# Substitutions in a minibinder against a thioredoxin family protein

The target is a thioredoxin family protein from Rhodocyclales. Its binding site consists mainly of a long loop and the helix that follows it.

Target sequence: MALDASELSRAADLRAEAAAAARTGQPLIVIYSRDDCRFCQTIKREYLGPMAADTQRGKRLMIREIGQDRDTPLIDFQGQPTTHAAFATREKIKLVPVVAFYGPNGRKLAEPIVGTRLPDFYQSYLDDAIEQASRKLKQP

Starting binder, 77 residues: GLSPRDRRKLRALAAKGLMPSKVLREIEAGNMELLRRFLRDLKAAPPESFKGYDENAPSKEAVRDTVEEIVEALAAQ

Predicted structure:
Amino acid sequence: MALDASELSRAADLRAEAAAAARTGQPLIVIYSRDDCRFCQTIKREYLGPMAADTQRGKRLMIREIGQDRDTPLIDFQGQPTTHAAFATREKIKLVPVVAFYGPNGRKLAEPIVGTRLPDFYQSYLDDAIEQASRKLKQP
Amino acid sequence: GLSPRDRRKLRALAAKGLMPSKVLREIEAGNMELLRRFLRDLKAAPPESFKGYDENAPSKEAVRDTVEEIVEALAAQ
Repeated sequence: MALDASELSRAADLRAEAAAAARTGQPLIVIYSRDDCRFCQTIKREYLGPMAADTQRGKRLMIREIGQDRDTPLIDFQGQPTTHAAFATREKIKLVPVVAFYGPNGRKLAEPIVGTRLPDFYQSYLDDAIEQASRKLKQP
Repeated sequence: GLSPRDRRKLRALAAKGLMPSKVLREIEAGNMELLRRFLRDLKAAPPESFKGYDENAPSKEAVRDTVEEIVEALAAQ
């Protein structure tokens, strides 16, 4: 079986996923998306998918997708069952895409990247937020 | 070059994630063409490019106006 590098794992257990990412010094990166969002598909295909498949750091970045309008089961940061849509509502996600950067217990590690921003600079926004999030994980 | 006040304005944008820190560092190192490209993209971007940002964040237009004033000040030197 060959995994399509453009396909991201769906978030299933945010508490466990954030803890696992933090043990390797990295944030849990979450994209909030919808299937009818063309820019969301571009971000997943051109940026996040390839980043998730990259093993240069010795371990893959922890990148997960939450479908803003999906009833996909999800365990939240407190270990409680919910759905993708219910969790996105609690996080006040009204438009997509949003790329968010979480630590253990749902600690917010960087400002989320909301919408398209300036598309010519999108990789720069991602790199900056990941670097900031990694630094914040190292701070008490 | 950038005045101390204008440097502080750009650093404030970067602190809020409105300008990437790498872009800021290149501009502070003298890449004024990158600053002008950033402004060009701000002018061309639709308002929804920053839509959904928290209500206390500056609007895309406010960011554009801030950067435009800085570019105009540099051009007047």

All structures here are predicted, and each binding outcome is computed from the modelled interface rather than measured.

Initially, binder Leu18, Pro20 and Ser21 meet the target helix at Ser124, Tyr125 and Asp128. The binder's third helix covers target Leu118 and Phe121, and the loop after it runs alongside target Val114 to Arg117. Each mutant is made from, and compared with, the working design, the best sequence up to that point.

## S49H and Y53Q

Together, S49H and Y53Q are predicted to stabilize the complex, and both are kept. In the binder's loop, His49 preserves serine's hydrogen bonds to target Thr116 and the Arg117 backbone. Gln53 trades packing against target Arg117 for contact with Val98 and a hydrogen bond to the Lys94 backbone. Their contributions cannot be separated.

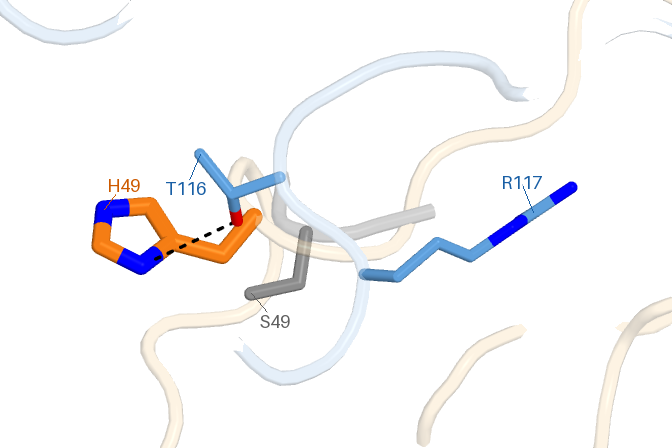
S49H beside target Thr116 and Arg117, with the old side chain gray, the new orange and target residues blue. In every panel, a dashed line is a polar contact in that particular model; only those that persist from model to model count as bonds in the text.

## F38Y

F38Y, in the third helix, is predicted to stabilize the complex and joins the working design. The ring still lies against target Leu118 and Phe121, while binder Arg37 and Asp41 gain contacts with target Asp120. The added hydroxyl makes no evident bond to the target, so the benefit may be indirect.

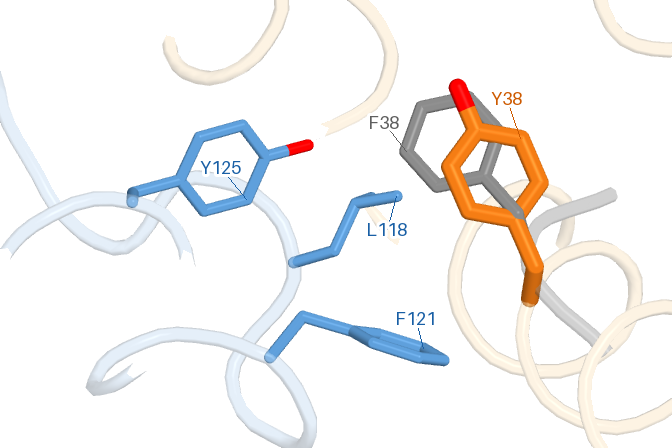
F38Y with target Leu118, Phe121 and Tyr125.

## Q53Y

The reversion Q53Y is predicted to stabilize the complex and is carried forward. By now Gln53 rests against target Glu111, and tyrosine does the same, so the contacts leave the gain unexplained.

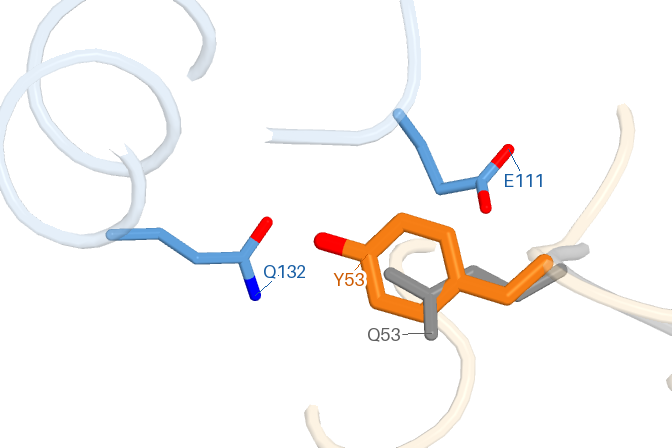
Q53Y with target Glu111 and Gln132.

## H49T and K51Q

Combining H49T with K51Q is predicted to destabilize the complex greatly. In the working design, His49 fits against target Leu95, Gly115 and Thr116 and hydrogen-bonds to Thr116 and Arg117; Thr49 merely leans on Arg117. Gln51 also loses lysine's backbone bond to target Arg117. The binder's loop probably loses its anchoring, and neither substitution is kept.

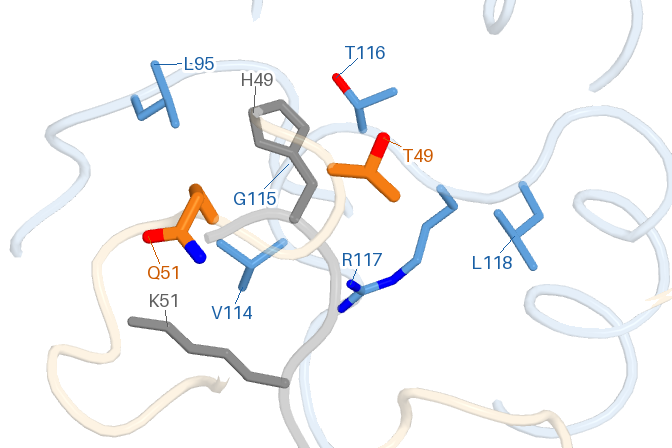
H49T and K51Q with target Leu95 and Val114 to Leu118.

## D41A and H49S

D41A with H49S is predicted to destabilize the complex and is set aside. Ala41 touches target Phe121 but gives up aspartate's contacts with Leu118 and Asp120. Ser49 still hydrogen-bonds to the target loop, yet lacks histidine's packing across Leu95, Gly115 and Thr116. Either loss could matter.

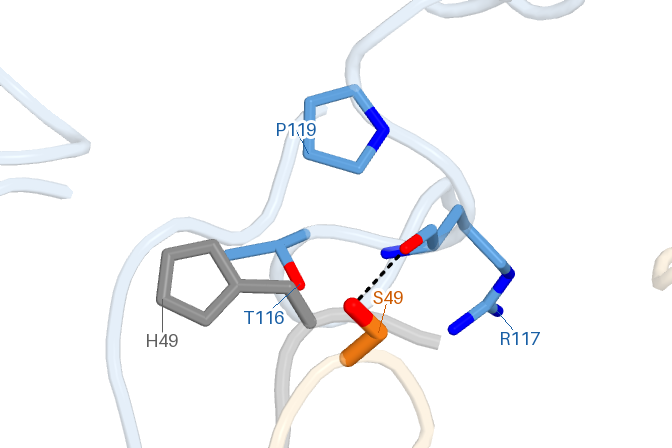
H49S with target Thr116 and Arg117, the old binder overlaid on the new pose.

## A45Y and F50V

The loop substitutions A45Y and F50V are predicted to destabilize the complex severely. Tyr45 reaches target Pro119, whereas Val50 loses phenylalanine's contact with Leu118 and finds no lasting replacement. Valine may be too short to cover this hydrophobic side chain.

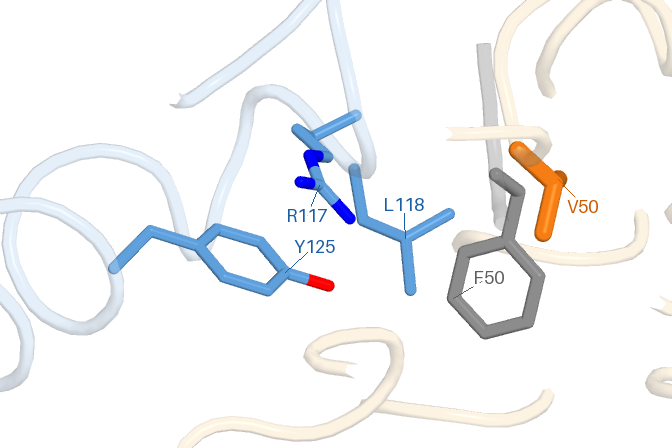
F50V with target Arg117, Leu118 and Tyr125.

## A57Y

A57Y is predicted to leave stability essentially unchanged and is not retained. Where alanine had no consistent partner, this loop tyrosine meets target Glu111 and hydrogen-bonds to Arg117. Binder Arg37 and Asp41 meanwhile lose contacts with target Asp120, perhaps cancelling the gain.

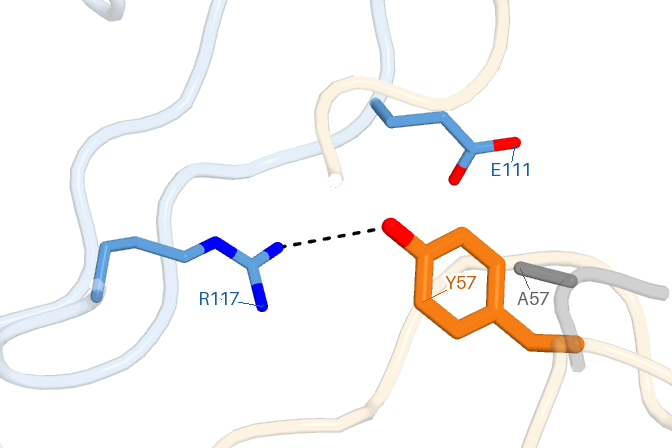
A57Y with target Glu111 and Arg117, the old binder overlaid on the new pose.

## R37Y and D41N

In the third helix, R37Y and D41N are predicted to destabilize the complex strongly. Tyr37 hydrogen-bonds to target Asp120, but Asn41 loses the bond to that residue's backbone, and binder His49 loses one to target Thr116. Removing arginine's positive charge beside Asp120 may contribute, although a repulsive aspartate goes too.

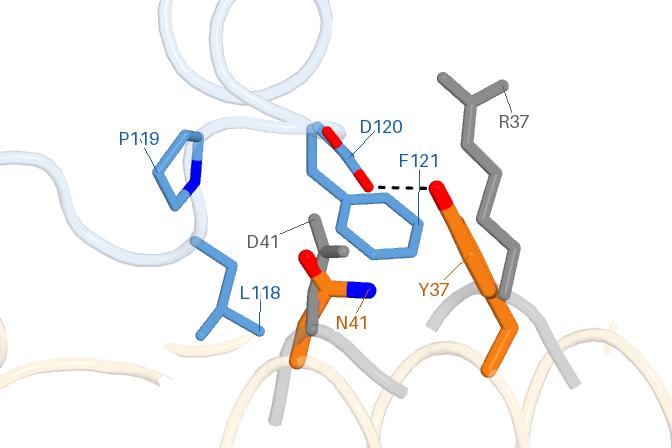
R37Y and D41N with target Leu118 to Phe121.

## K51R

K51R is predicted to destabilize the complex, despite conserving charge. Its backbone hydrogen bond to target Arg117 persists, but the one from binder Gly17 disappears, suggesting an indirect cost.

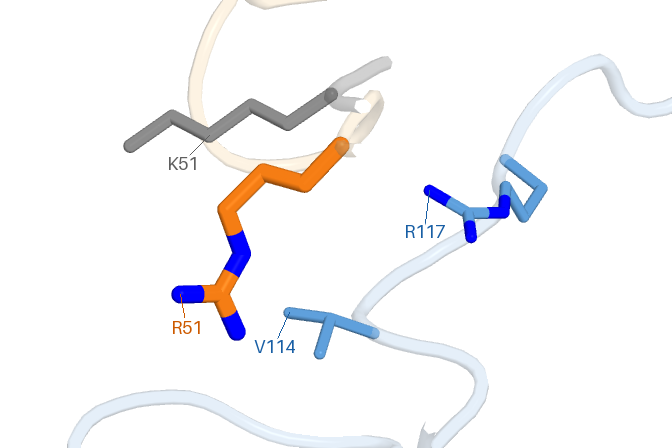
K51R with target Val114 and Arg117.

## P20T

P20T is predicted to destabilize the complex greatly. Proline, just before the binder's second helix, sits against target Ser124 and Tyr125, whereas the mutant cannot be placed reliably. The rigid ring may both shape this loop and fit the target helix.

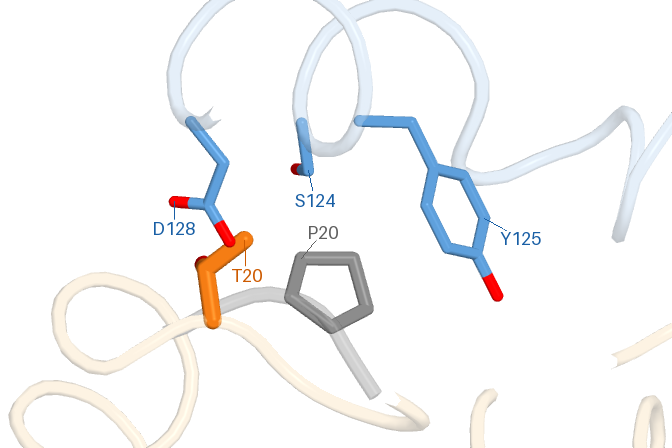
P20T overlaid on the earlier pose, with target Ser124, Tyr125 and Asp128.

## H49Y

On its own, H49Y is predicted to destabilize the complex. Tyrosine retains only the contact with target Gly115, losing the hydrogen bonds to Thr116 and Arg117. An aromatic ring thus seems insufficient; histidine probably suits this loop by combining compact packing with well-placed polar atoms.

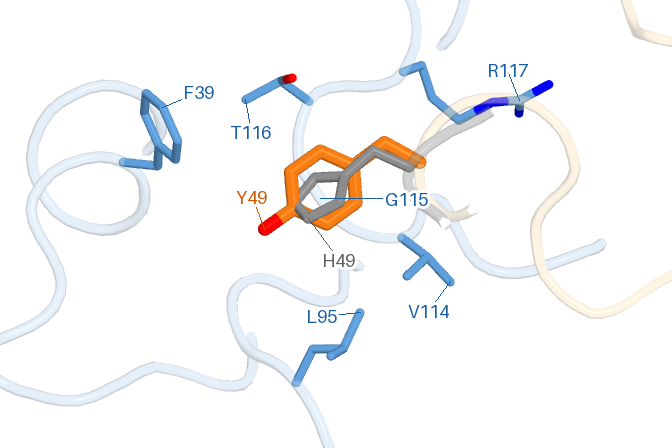
H49Y with target Leu95 and Val114 to Arg117.

## V23W

V23W, in the second helix, is predicted to destabilize the complex severely. Valine contacts target Phe121, and no dependable binding arrangement emerges with tryptophan. The indole may be too bulky for this space.

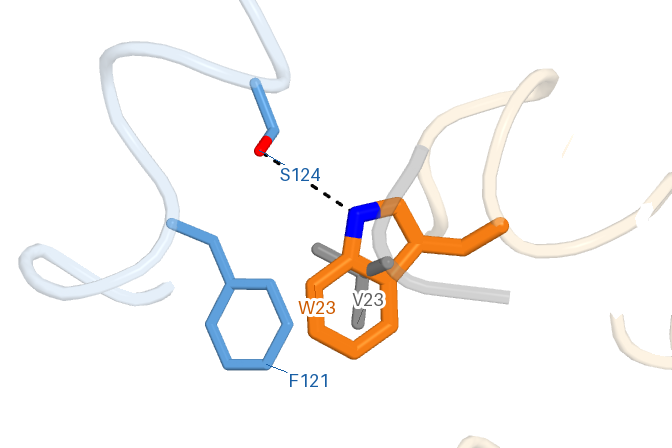
V23W with target Phe121 and Ser124.

## R37Y and F50E

Pairing R37Y with F50E is predicted to destabilize the complex greatly, leaving the binder's placement uncertain. In the working design, Arg37 lies against target Asp120 and Phe121, and Phe50 against Leu118. A carboxylate would suit that leucine poorly, though losing arginine may also be costly.

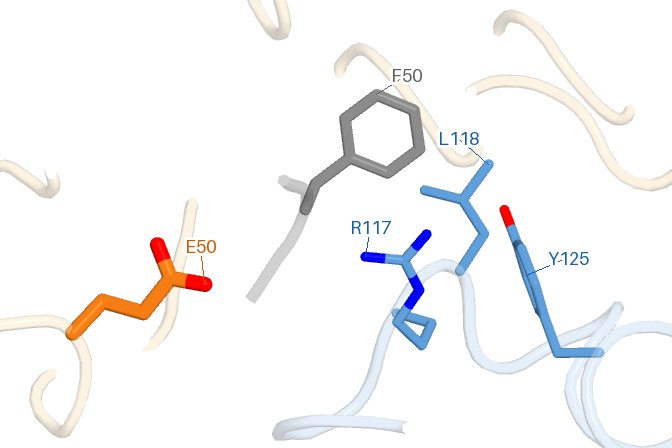
F50E overlaid on the earlier pose, with target Arg117, Leu118 and Tyr125.

## P20Y and Y53L

P20Y and Y53L are predicted to destabilize the complex strongly. The binder shifts, with Tyr20 reaching target Ile113 and the Val114 backbone, while Leu53 loses tyrosine's contact with Glu111. Backbone hydrogen bonds from binder Leu18 and Ser21 to the target helix vanish, possibly because the larger ring at position 20 displaces them.

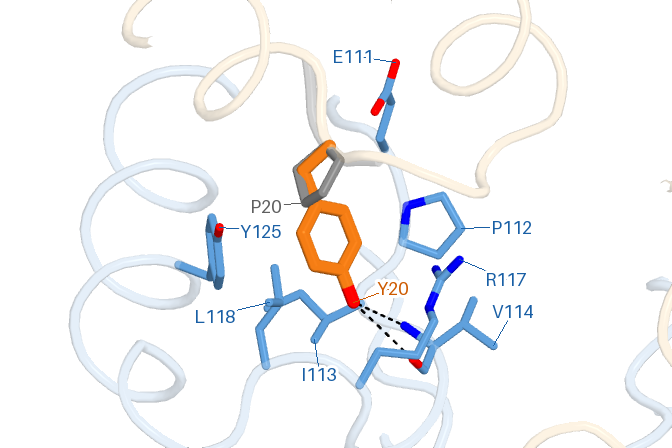
P20Y with target Ile113, Val114 and Tyr125, the old binder overlaid on the new pose.

## S21F and K22F

Jointly, S21F and K22F are predicted to stabilize the complex, and both enter the working design. In the second helix, Phe21 keeps the backbone hydrogen bond to target Asp128 and adds packing there. Whereas Lys22 only grazed Asp128, Phe22 settles against target Phe121 and Ser124. Greater surface burial plausibly explains the pair's benefit.

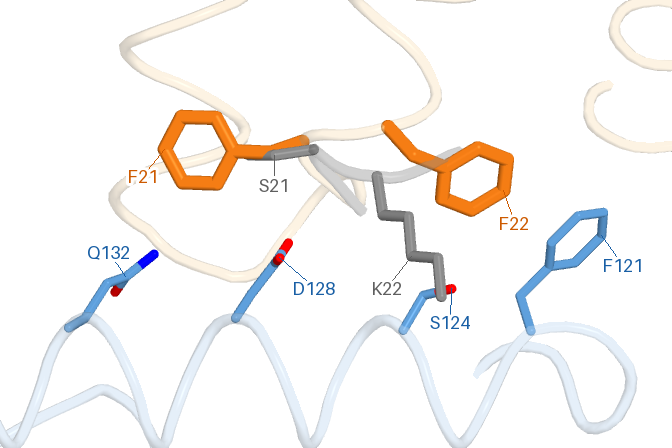
S21F and K22F with target Phe121, Ser124 and Asp128.

## D41Q and F50Y

D41Q with F50Y is predicted to destabilize the complex greatly. Gln41 replaces a like-charge approach to target Asp120 with hydrogen bonds, which looks favorable. Tyr50, however, only brushes target Arg117 and Leu118, where phenylalanine was packed, and this loss may dominate.

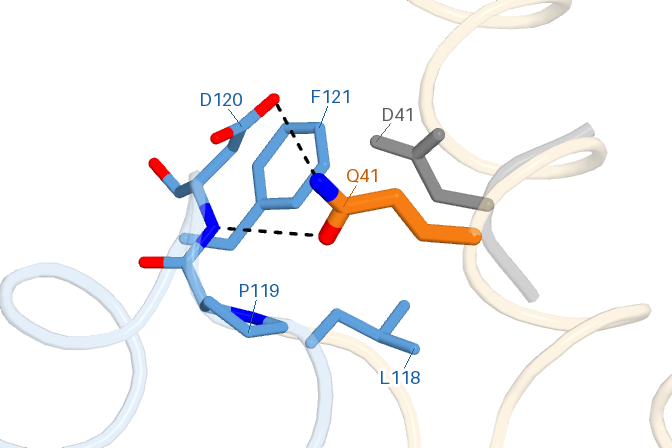
D41Q with target Leu118 to Phe121.

## F50Y

F50Y alone is predicted to destabilize the complex severely, and the mutant has no reliable placement. This substitution could therefore account for the preceding result. The snug fit against target Arg117 and Leu118 may leave no room, or no polar partner, for a hydroxyl.

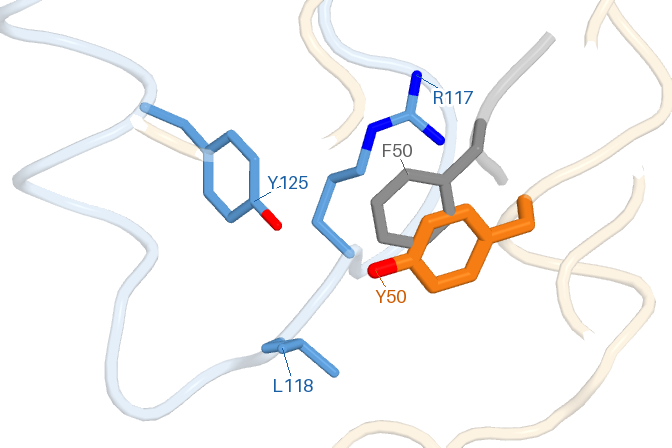
F50Y with target Arg117, Leu118 and Tyr125.

## A15V and Y53E

A15V and Y53E together are predicted to destabilize the complex strongly. In the first helix, Val15 loses only a marginal contact with target Gln132. Glu53 abandons tyrosine's contacts with target Lys108, Glu111 and Pro112 and scarcely reaches Lys94. Lost packing and repulsion from Glu111 are plausible causes, though neither substitution is tested alone.

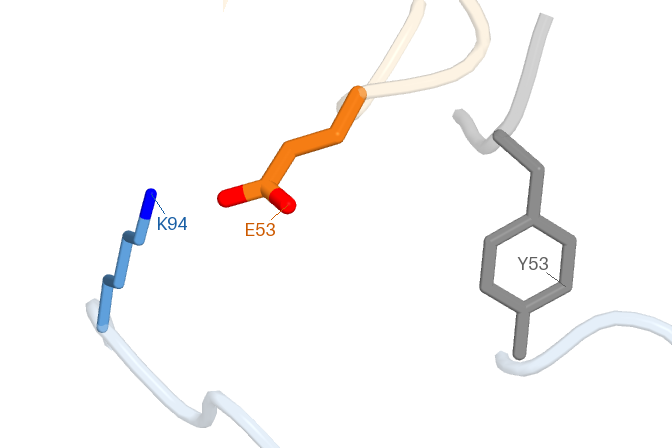
Y53E with target Lys94, the old binder overlaid on the new pose.

## The design carrying S21F, K22F, F38Y and S49H

The best design overall carries these four substitutions, with Tyr53 restored. Its interface is modelled with confidence, and its complex is predicted to be far more stable than the starting one.

Final sequence: GLSPRDRRKLRALAAKGLMPFFVLREIEAGNMELLRRYLRDLKAAPPEHFKGYDENAPSKEAVRDTVEEIVEALAAQ

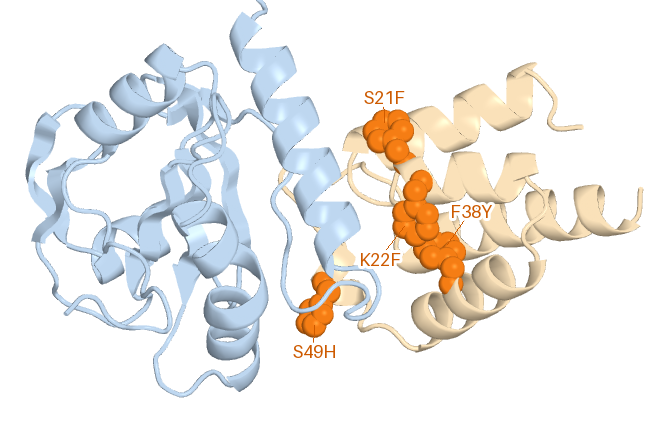
The final complex, with the target pale blue, the binder pale orange and side chains that differ from the start as orange spheres.

Against this target, the predictions favor nonpolar cover for Leu118 and Phe121, supplied by binder Phe22, Tyr38, Leu42 and Phe50. They favor histidine at binder position 49, which packs along the target loop and hydrogen-bonds to Thr116, and tyrosine at 53, against target Glu111. At the target helix they prefer binder Pro20 followed by the phenylalanine pair. Binder Arg37 forms a salt bridge with target Asp120, although its contribution is never isolated.

The predictions argue against replacing binder Pro20 or His49, placing tryptophan at 23 or arginine at 51, and altering Phe50 even by a hydroxyl. In these models, new contacts tend to help only when those anchors stay in place.